# Learning minibinder design against a Fic family protein

The target is a Fic family protein from Betaproteobacteria.

Target sequence: MRQVSQTGDWNEWCQFFFEAIYWQAVHNLEIAQSIHALYEEMKFIFTQTLSSKHSLAVLDFVFTYPVFRNSRLSELANIPPATANRFTKALLEKGILTLKEEASGRKSALYSFDRMMKLVRV

Starting minibinder sequence: GPEILLIAFIVVQGAAQYFYKIYFDDDDDDDDDDDDEYDRRYRRYNGFVSFANRILLAYIRSSLS

All structures and binding outcomes here are computed predictions, and none has been measured.

## Phe9Met/Tyr42Arg/Tyr45Lys/Asn53Leu

Q: What consequence does Phe9Met/Tyr42Arg/Tyr45Lys/Asn53Leu have for the binder's predicted binding?

A: It becomes much weaker, so the starting sequence remains the working design. There, Phe9 in binder helix 1 rests against target Ala32 and Ile35. In helix 2, Tyr42 hydrogen-bonds to target Arg121, Tyr45 grazes the target's C-terminal end, and Asn53 hydrogen-bonds to the backbone of target Phe63, which a leucine side chain cannot do. The variant cannot be placed reliably on the target, and no single replacement can be blamed.

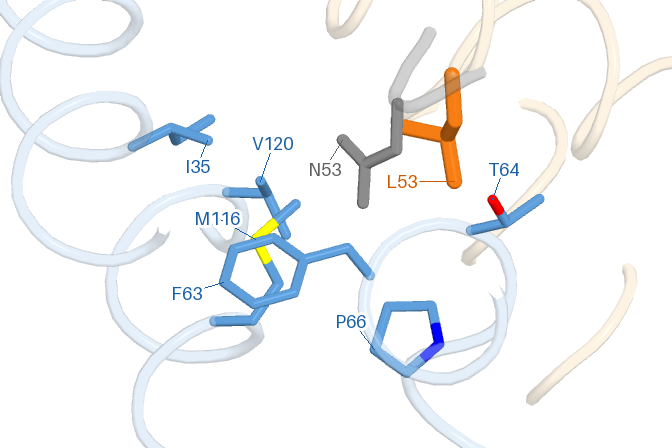
Asn53Leu is shown with the old side chain gray, the new one orange, and target residues including Phe63, Thr64 and Met116 blue. Each close-up shows one of several predicted models, with close polar atoms joined by dashes; the text follows the consensus of the predictions, so the two can differ.

## Val49Ile

Q: I need a binder at least as good as the working design. Does Val49Ile clear that bar?

A: No, it is predicted to fall far short. Val49, in binder helix 2, sits against target Pro66 and Val120. Isoleucine adds just one carbon, yet the binding arrangement becomes uncertain, suggesting a closely fitted spot.

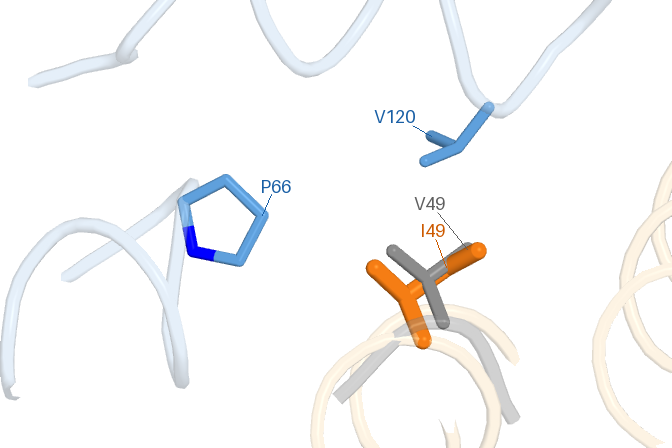
Val49Ile is shown beside target Pro66 and Val120.

## Arg61Lys/Leu64Asn

Q: Weaker or stronger: the binder with Arg61Lys/Leu64Asn?

A: Much stronger by prediction, and both replacements enter the working design. Near the end of binder helix 2, Lys61 keeps arginine's salt bridge to target Asp60, while Asn64 hydrogen-bonds to target Glu40, where leucine had no lasting contact. An amide plausibly suits this acidic neighbour better, though neither replacement is tested alone. Elsewhere, binder Phe9 gains target Ile31, while binder Gln17 and Tyr42 lose their contacts with target Val122 and Arg121, respectively.

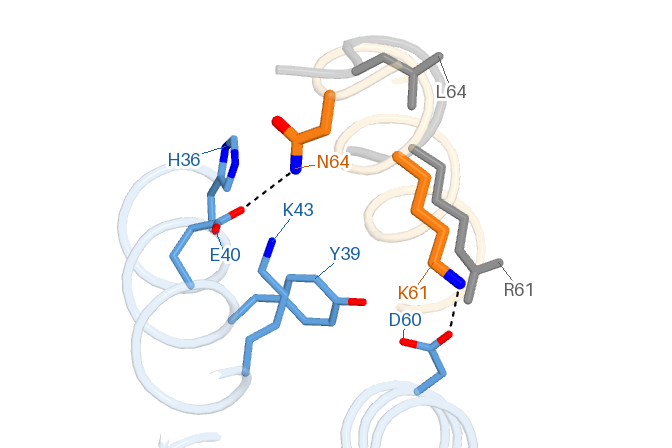
Arg61Lys/Leu64Asn is shown with target residues including Glu40 and Asp60.

## Val49Lys/Leu57Val/Ile60Ala/Lys61Tyr

Q: Is binding diminished in the Val49Lys/Leu57Val/Ile60Ala/Lys61Tyr variant?

A: Yes, predicted binding is greatly diminished. Binder Leu57 and Ile60, which both lie against target Tyr39, shrink. Lysine brings a charge to binder Val49's nonpolar site, and tyrosine cannot keep the salt bridge to target Asp60. Any of these could hurt, but there is no dependable model of the new contacts.

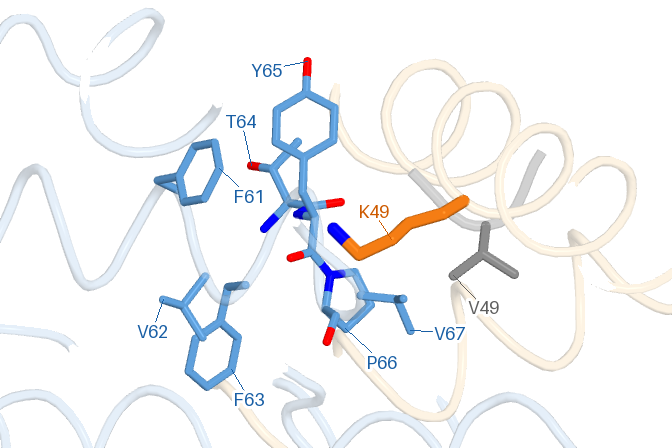
Val49Lys is shown near target Tyr65, Pro66 and Val67, with the variant laid onto the earlier design's pose.

## Ser50Ala/Leu56Arg

Q: What does Ser50Ala/Leu56Arg do to binding?

A: Computed binding becomes much weaker. In binder helix 2, Ser50 hydrogen-bonds to the backbone of target Thr64, and Leu56 covers target Ala32 and Ile35. The variant finds no convincing placement, perhaps because alanine lacks the hydroxyl, because arginine puts a charge on a hydrophobic patch, or both.

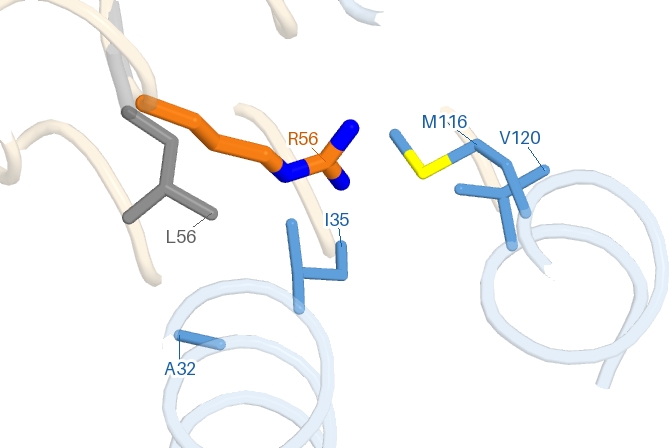
Leu56Arg is shown with target Ala32, Ile35, Met116 and Val120.

## Asn46Leu

Q: Does Asn46Leu meet the standard set by the working design?

A: Yes, it is predicted to surpass it and is carried forward. Asn46, in binder helix 2, only brushes target Val67 and Met117, whereas leucine settles against both. Matching these nonpolar residues with a nonpolar side chain probably explains the gain. Packing against target Thr64 also shifts from binder Asn53 to Arg54.

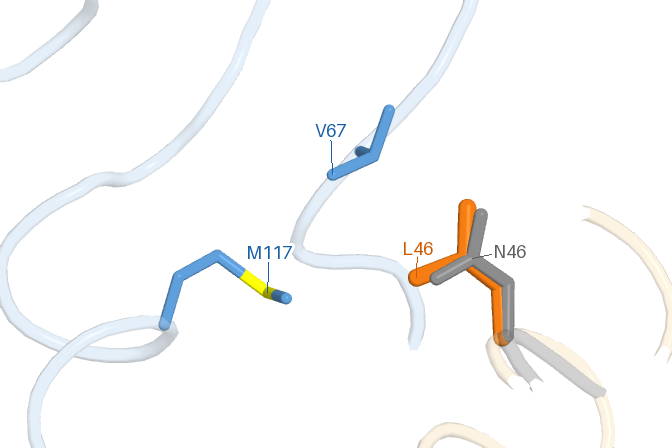
Asn46Leu is shown beside target Val67 and Met117.

## Pro2Ala/Gln13Leu/Tyr42Asp/Ser63Ile

Q: Is the binder weaker or stronger with Pro2Ala/Gln13Leu/Tyr42Asp/Ser63Ile?

A: Stronger, as modelled, and all four join the working design. Binder Leu13 gives up glutamine's hydrogen bond to the backbone of target Val120 but lies against target Asn28 and Ile31. Binder Ile63 meets target His36 more fully than serine did, while binder Ala2 and Asp42 have no stable target partner.

Binder Tyr45 now hydrogen-bonds to that Val120 backbone, and binder Tyr20 and Lys21 reach target Val122. Binder Tyr20 leaves target Arg121, and binder Val49 leaves target Pro66. The added packing or this rearrangement may help, but the credit cannot be divided.

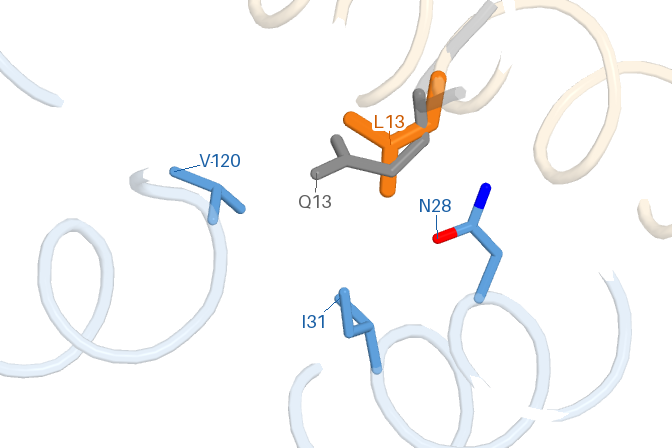
Gln13Leu is shown with target Asn28, Ile31 and Val120.

## Val11Ile/Tyr45Ser

Q: Does Val11Ile/Tyr45Ser diminish binding?

A: Yes, the predicted loss is large. Binder position 11 makes no consistent target contact with either side chain. Binder Tyr45, however, hydrogen-bonds to the backbone of target Val120 and presses against target Val120 and Val122. Serine does neither, and binder Lys21 also loses target Val122. Tyr45Ser is the likelier cause, though this pair does not isolate it.

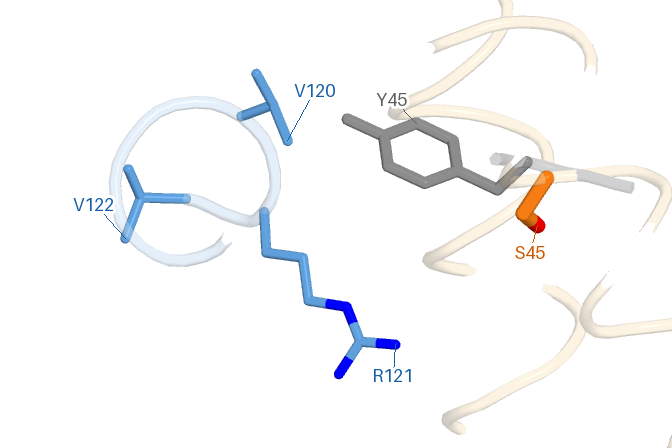
Tyr45Ser is shown with target Val120, Arg121 and Val122.

## Ala15Pro/Leu46Asn/Ile63Ser/Asn64Asp

Q: What consequence does Ala15Pro/Leu46Asn/Ile63Ser/Asn64Asp have?

A: Binding is expected to become much weaker. Without a trustworthy bound structure, the causes are conjecture. Proline may distort binder helix 1, and the reversions at binder positions 46 and 63 remove side chains that cover target Val67, Met117 and His36. Aspartate also puts a negative charge where binder Asn64 bonds to the negatively charged target Glu40.

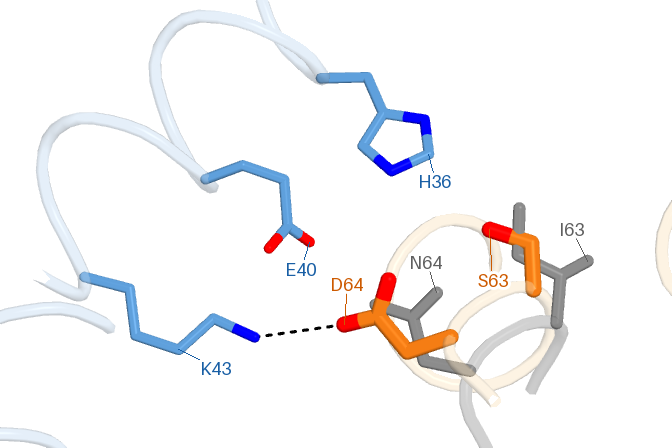
Ile63Ser/Asn64Asp is shown with target His36, Glu40 and Lys43.

## Tyr45Met/Ser50Val

Q: I need to match the working design or beat it. Does Tyr45Met/Ser50Val manage that?

A: No, its computed binding falls far short. Binder Met45 keeps none of tyrosine's contacts. Binder Val50 still touches target Tyr65 but lacks serine's hydrogen bond to the backbone of target Thor64. Binder Phe9 and Lys21 also lose target Ile35 and Val122, respectively. Each replacement removes a hydroxyl, which nonpolar bulk apparently cannot make up for in this pairing.

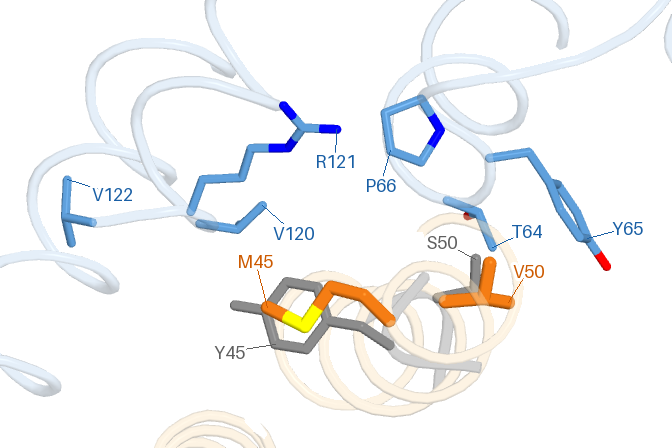
Tyr45Met/Ser50Val is shown with target residues including Thr64, Tyr65, Val120 and Val122.

## Tyr45Ser

Q: Weaker or stronger: the binder with Tyr45Ser alone?

A: Much weaker, by prediction. The hydrogen bond and packing at binder position 45 vanish again, as does binder Lys21's contact with target Val122. A new contact between binder Leu13 and target Val120 does not compensate. This isolates the tyrosine's importance, which probably comes from a ring that both covers the valines and holds a hydroxyl within reach of the target backbone.

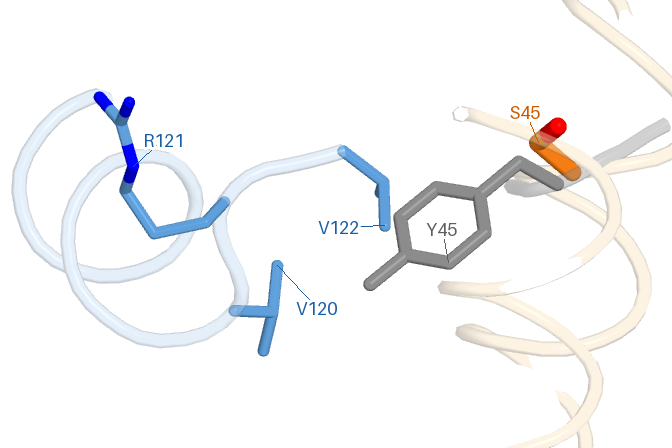
Tyr45Ser is shown beside target Val120, Arg121 and Val122.

## Tyr20Lys/Leu46Tyr/Val49Arg/Ile60Leu

Q: Is binding reduced in the Tyr20Lys/Leu46Tyr/Val49Arg/Ile60Leu variant?

A: Yes, modelled binding drops sharply. All four binder positions supply packing: Tyr20 against target Val122, Leu46 against target Val67 and Met117, Val49 against target Val120, and Ile60 against target His36 and Tyr39. New charges beside the valines or altered shapes elsewhere may spoil the fit, but the variant's placement is too uncertain to tell.

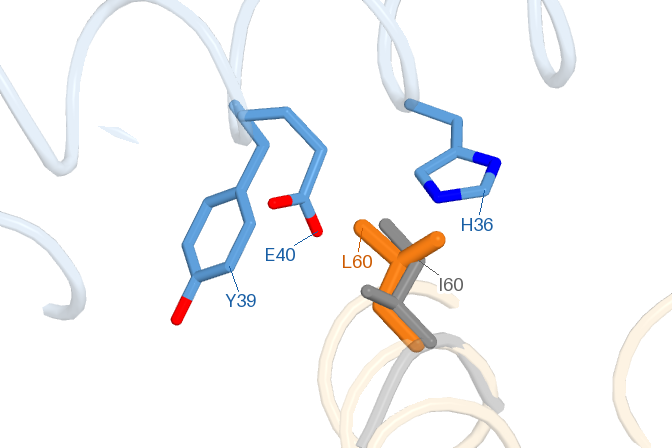
Ile60Leu is shown with target His36, Tyr39 and Glu40.

## Phe9Tyr/Val49Ala/Ile60Ser/Lys61Arg

Q: How does Phe9Tyr/Val49Ala/Ile60Ser/Lys61Arg affect binding?

A: Predicted binding becomes much weaker, and no reliable complex emerges. Binder Tyr9 adds a hydroxyl near the nonpolar target Ala32 and Ile35, while binder Ala49 and Ser60 offer less surface for packing. Binder Arg61 formed a salt bridge with target Asp60 in the starting design, so it seems a less likely culprit, though the effects are not separated.

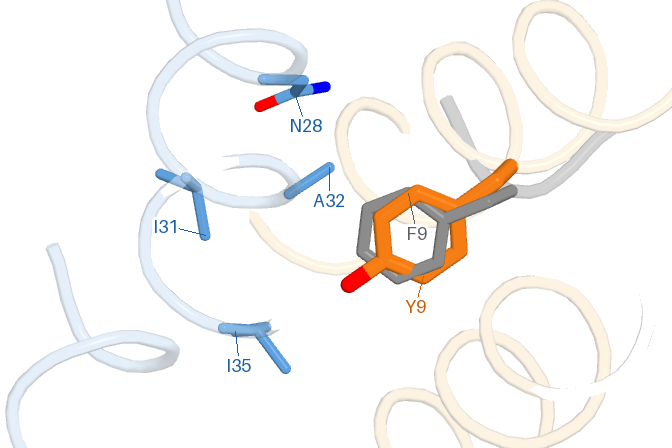
Phe9Tyr is shown with target Asn28, Ile31, Ala32 and Ile35.

## Ser65Gln

Q: Is Ser65Gln at least as good as the working design?

A: Yes, it roughly matches it in predicted binding, and Ser65 stays. This is the binder's C-terminal residue, where neither polar side chain holds a contact with the target.

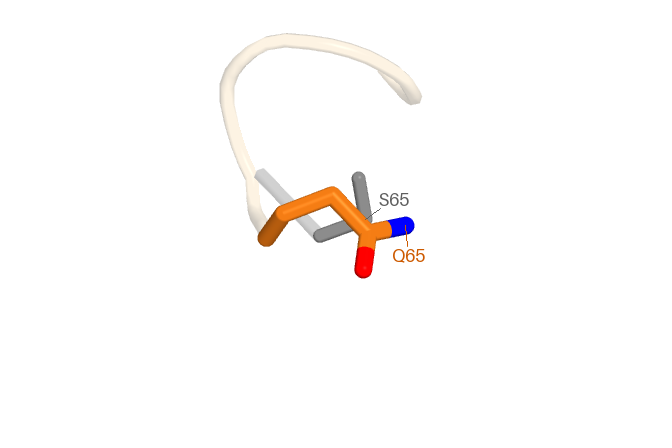
Ser65Gln is shown with no target residue close enough to draw.

## Asp42Glu/Tyr45Ser

Q: Does the binder come out weaker or stronger with Asp42Glu/Tyr45Ser?

A: Much weaker, as computed. The longer binder Glu42 forms a salt bridge with target Arg121 that aspartate did not make. Yet binder Ser45 again loses tyrosine's hold on target Val120 and Val122, and the new charge pair apparently cannot repay that loss.

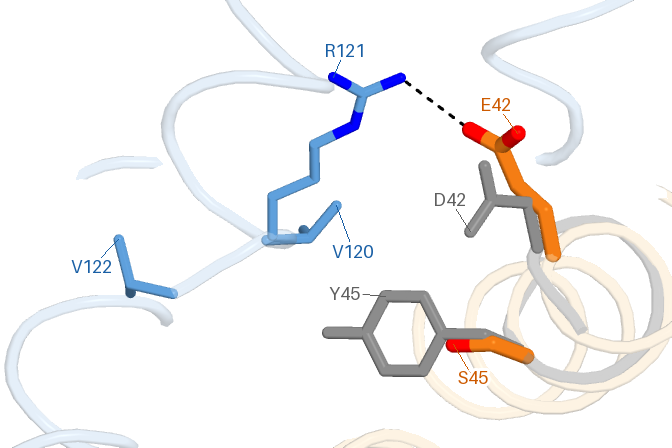
Asp42Glu/Tyr45Ser is shown with target Val120, Arg121 and Val122.

## Ser62Met

Q: Is binding diminished by Ser62Met?

A: No, predicted binding is about the same, and the working design keeps serine. Binder position 62 lies in helix 2 between residues that touch the target, but neither serine nor methionine engages it, so the extra nonpolar surface probably goes unused.

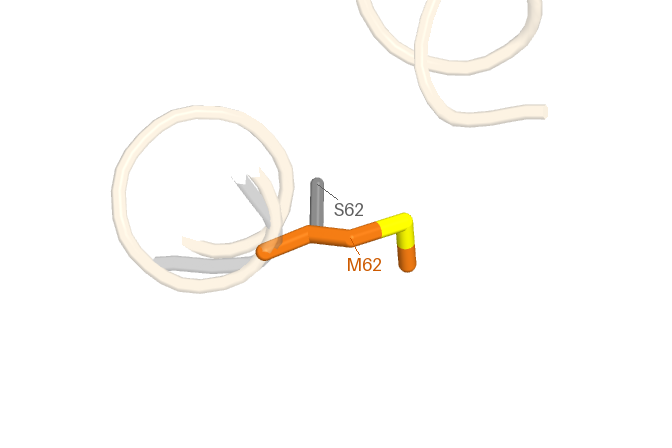
Ser62Met is shown with no target residue near enough to include.

## Ile55His

Q: What consequence does Ile55His have for binding?

A: Modelled binding becomes weaker. Neither side chain at this position in binder helix 2 maintains a target contact, so direct contacts do not explain the result. Binder Lys21 does lose target Val122, which may reflect a shift in how the binder's helices sit together.

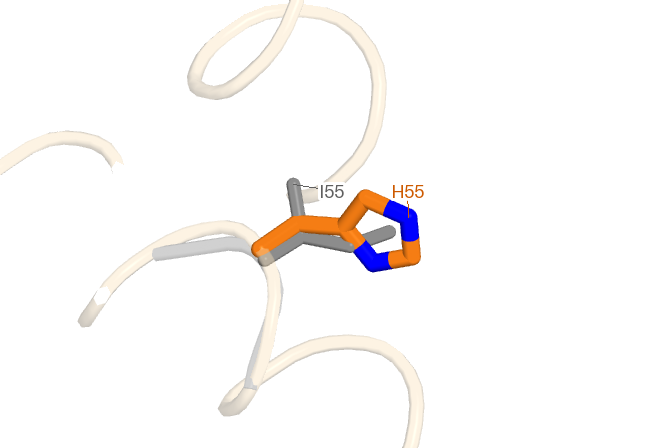
Ile55His is shown without target residues, as none lies close enough.

## Asp26Leu

Q: Does Asp26Leu clear the bar set by the working design?

A: It is predicted to be about level and is not carried forward. Position 26 sits in a binder loop with no persistent target contact before or after, which may be why removing its charge matters little.

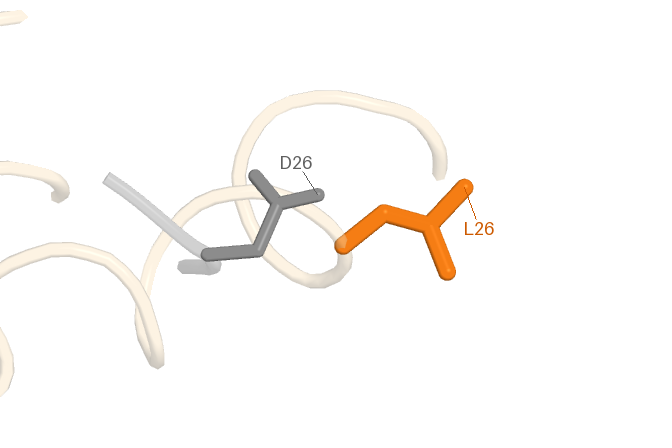
Asp26Leu is shown with the old binder laid onto the new pose and no target residue close enough to draw.

## The resulting design

The best design carries Pro2Ala/Gln13Leu/Tyr42Asp/Asn46Leu/Arg61Lys/Ser63Ile/Leu64Asn and is predicted to bind much more strongly than the starting binder.

Final sequence: GAEILLIAFIVVLGAAQYFYKIYFDDDDDDDDDDDDEYDRRDRRYLGFVSFANRILLAYIKSINS

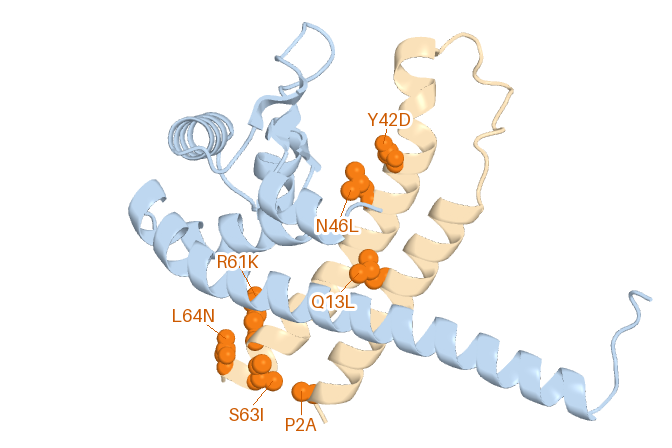
The whole final complex is shown with the target pale blue, the binder pale orange, and side chains that differ from the start as orange spheres.

## What this target wants from a binder

The predictions favor two helices that combine fitted hydrophobic packing with well-placed polar groups. Single replacements give the clearest evidence at three binder positions: tyrosine at 45 for target Val120 and Val122, leucine at 46 for target Val67 and Met117, and valine at 49 for target Val120. Isoleucine is also preferred to histidine at binder position 55, despite lacking a direct contact.

Other preferences rest on modelled contacts and grouped replacements. Nonpolar binder Leu6, Phe9, Ile10, Leu13, Leu56, Leu57, Ile60 and Ile63 line the target's helical stretch from Ala25 to Tyr39. Binder Gln17 hydrogen-bonds to target Gln24 and Asn28, while binder Ser50, Asn53 and Arg54 do so along target Phe63 to Tyr65. The target's acidic Asp60 and Glu40 are met by a positive charge at binder position 61 and a neutral hydrogen-bond donor at 64.

The predictions argue against giving up binder Tyr45, even for a new salt bridge, or enlarging binder Val49. More tentatively, they disfavor charges on the hydrophobic face, smaller packing residues, an acid facing target Glu40, and proline within a helix. The replacements tried at binder positions 26, 62 and 65 offer no clear predicted gain.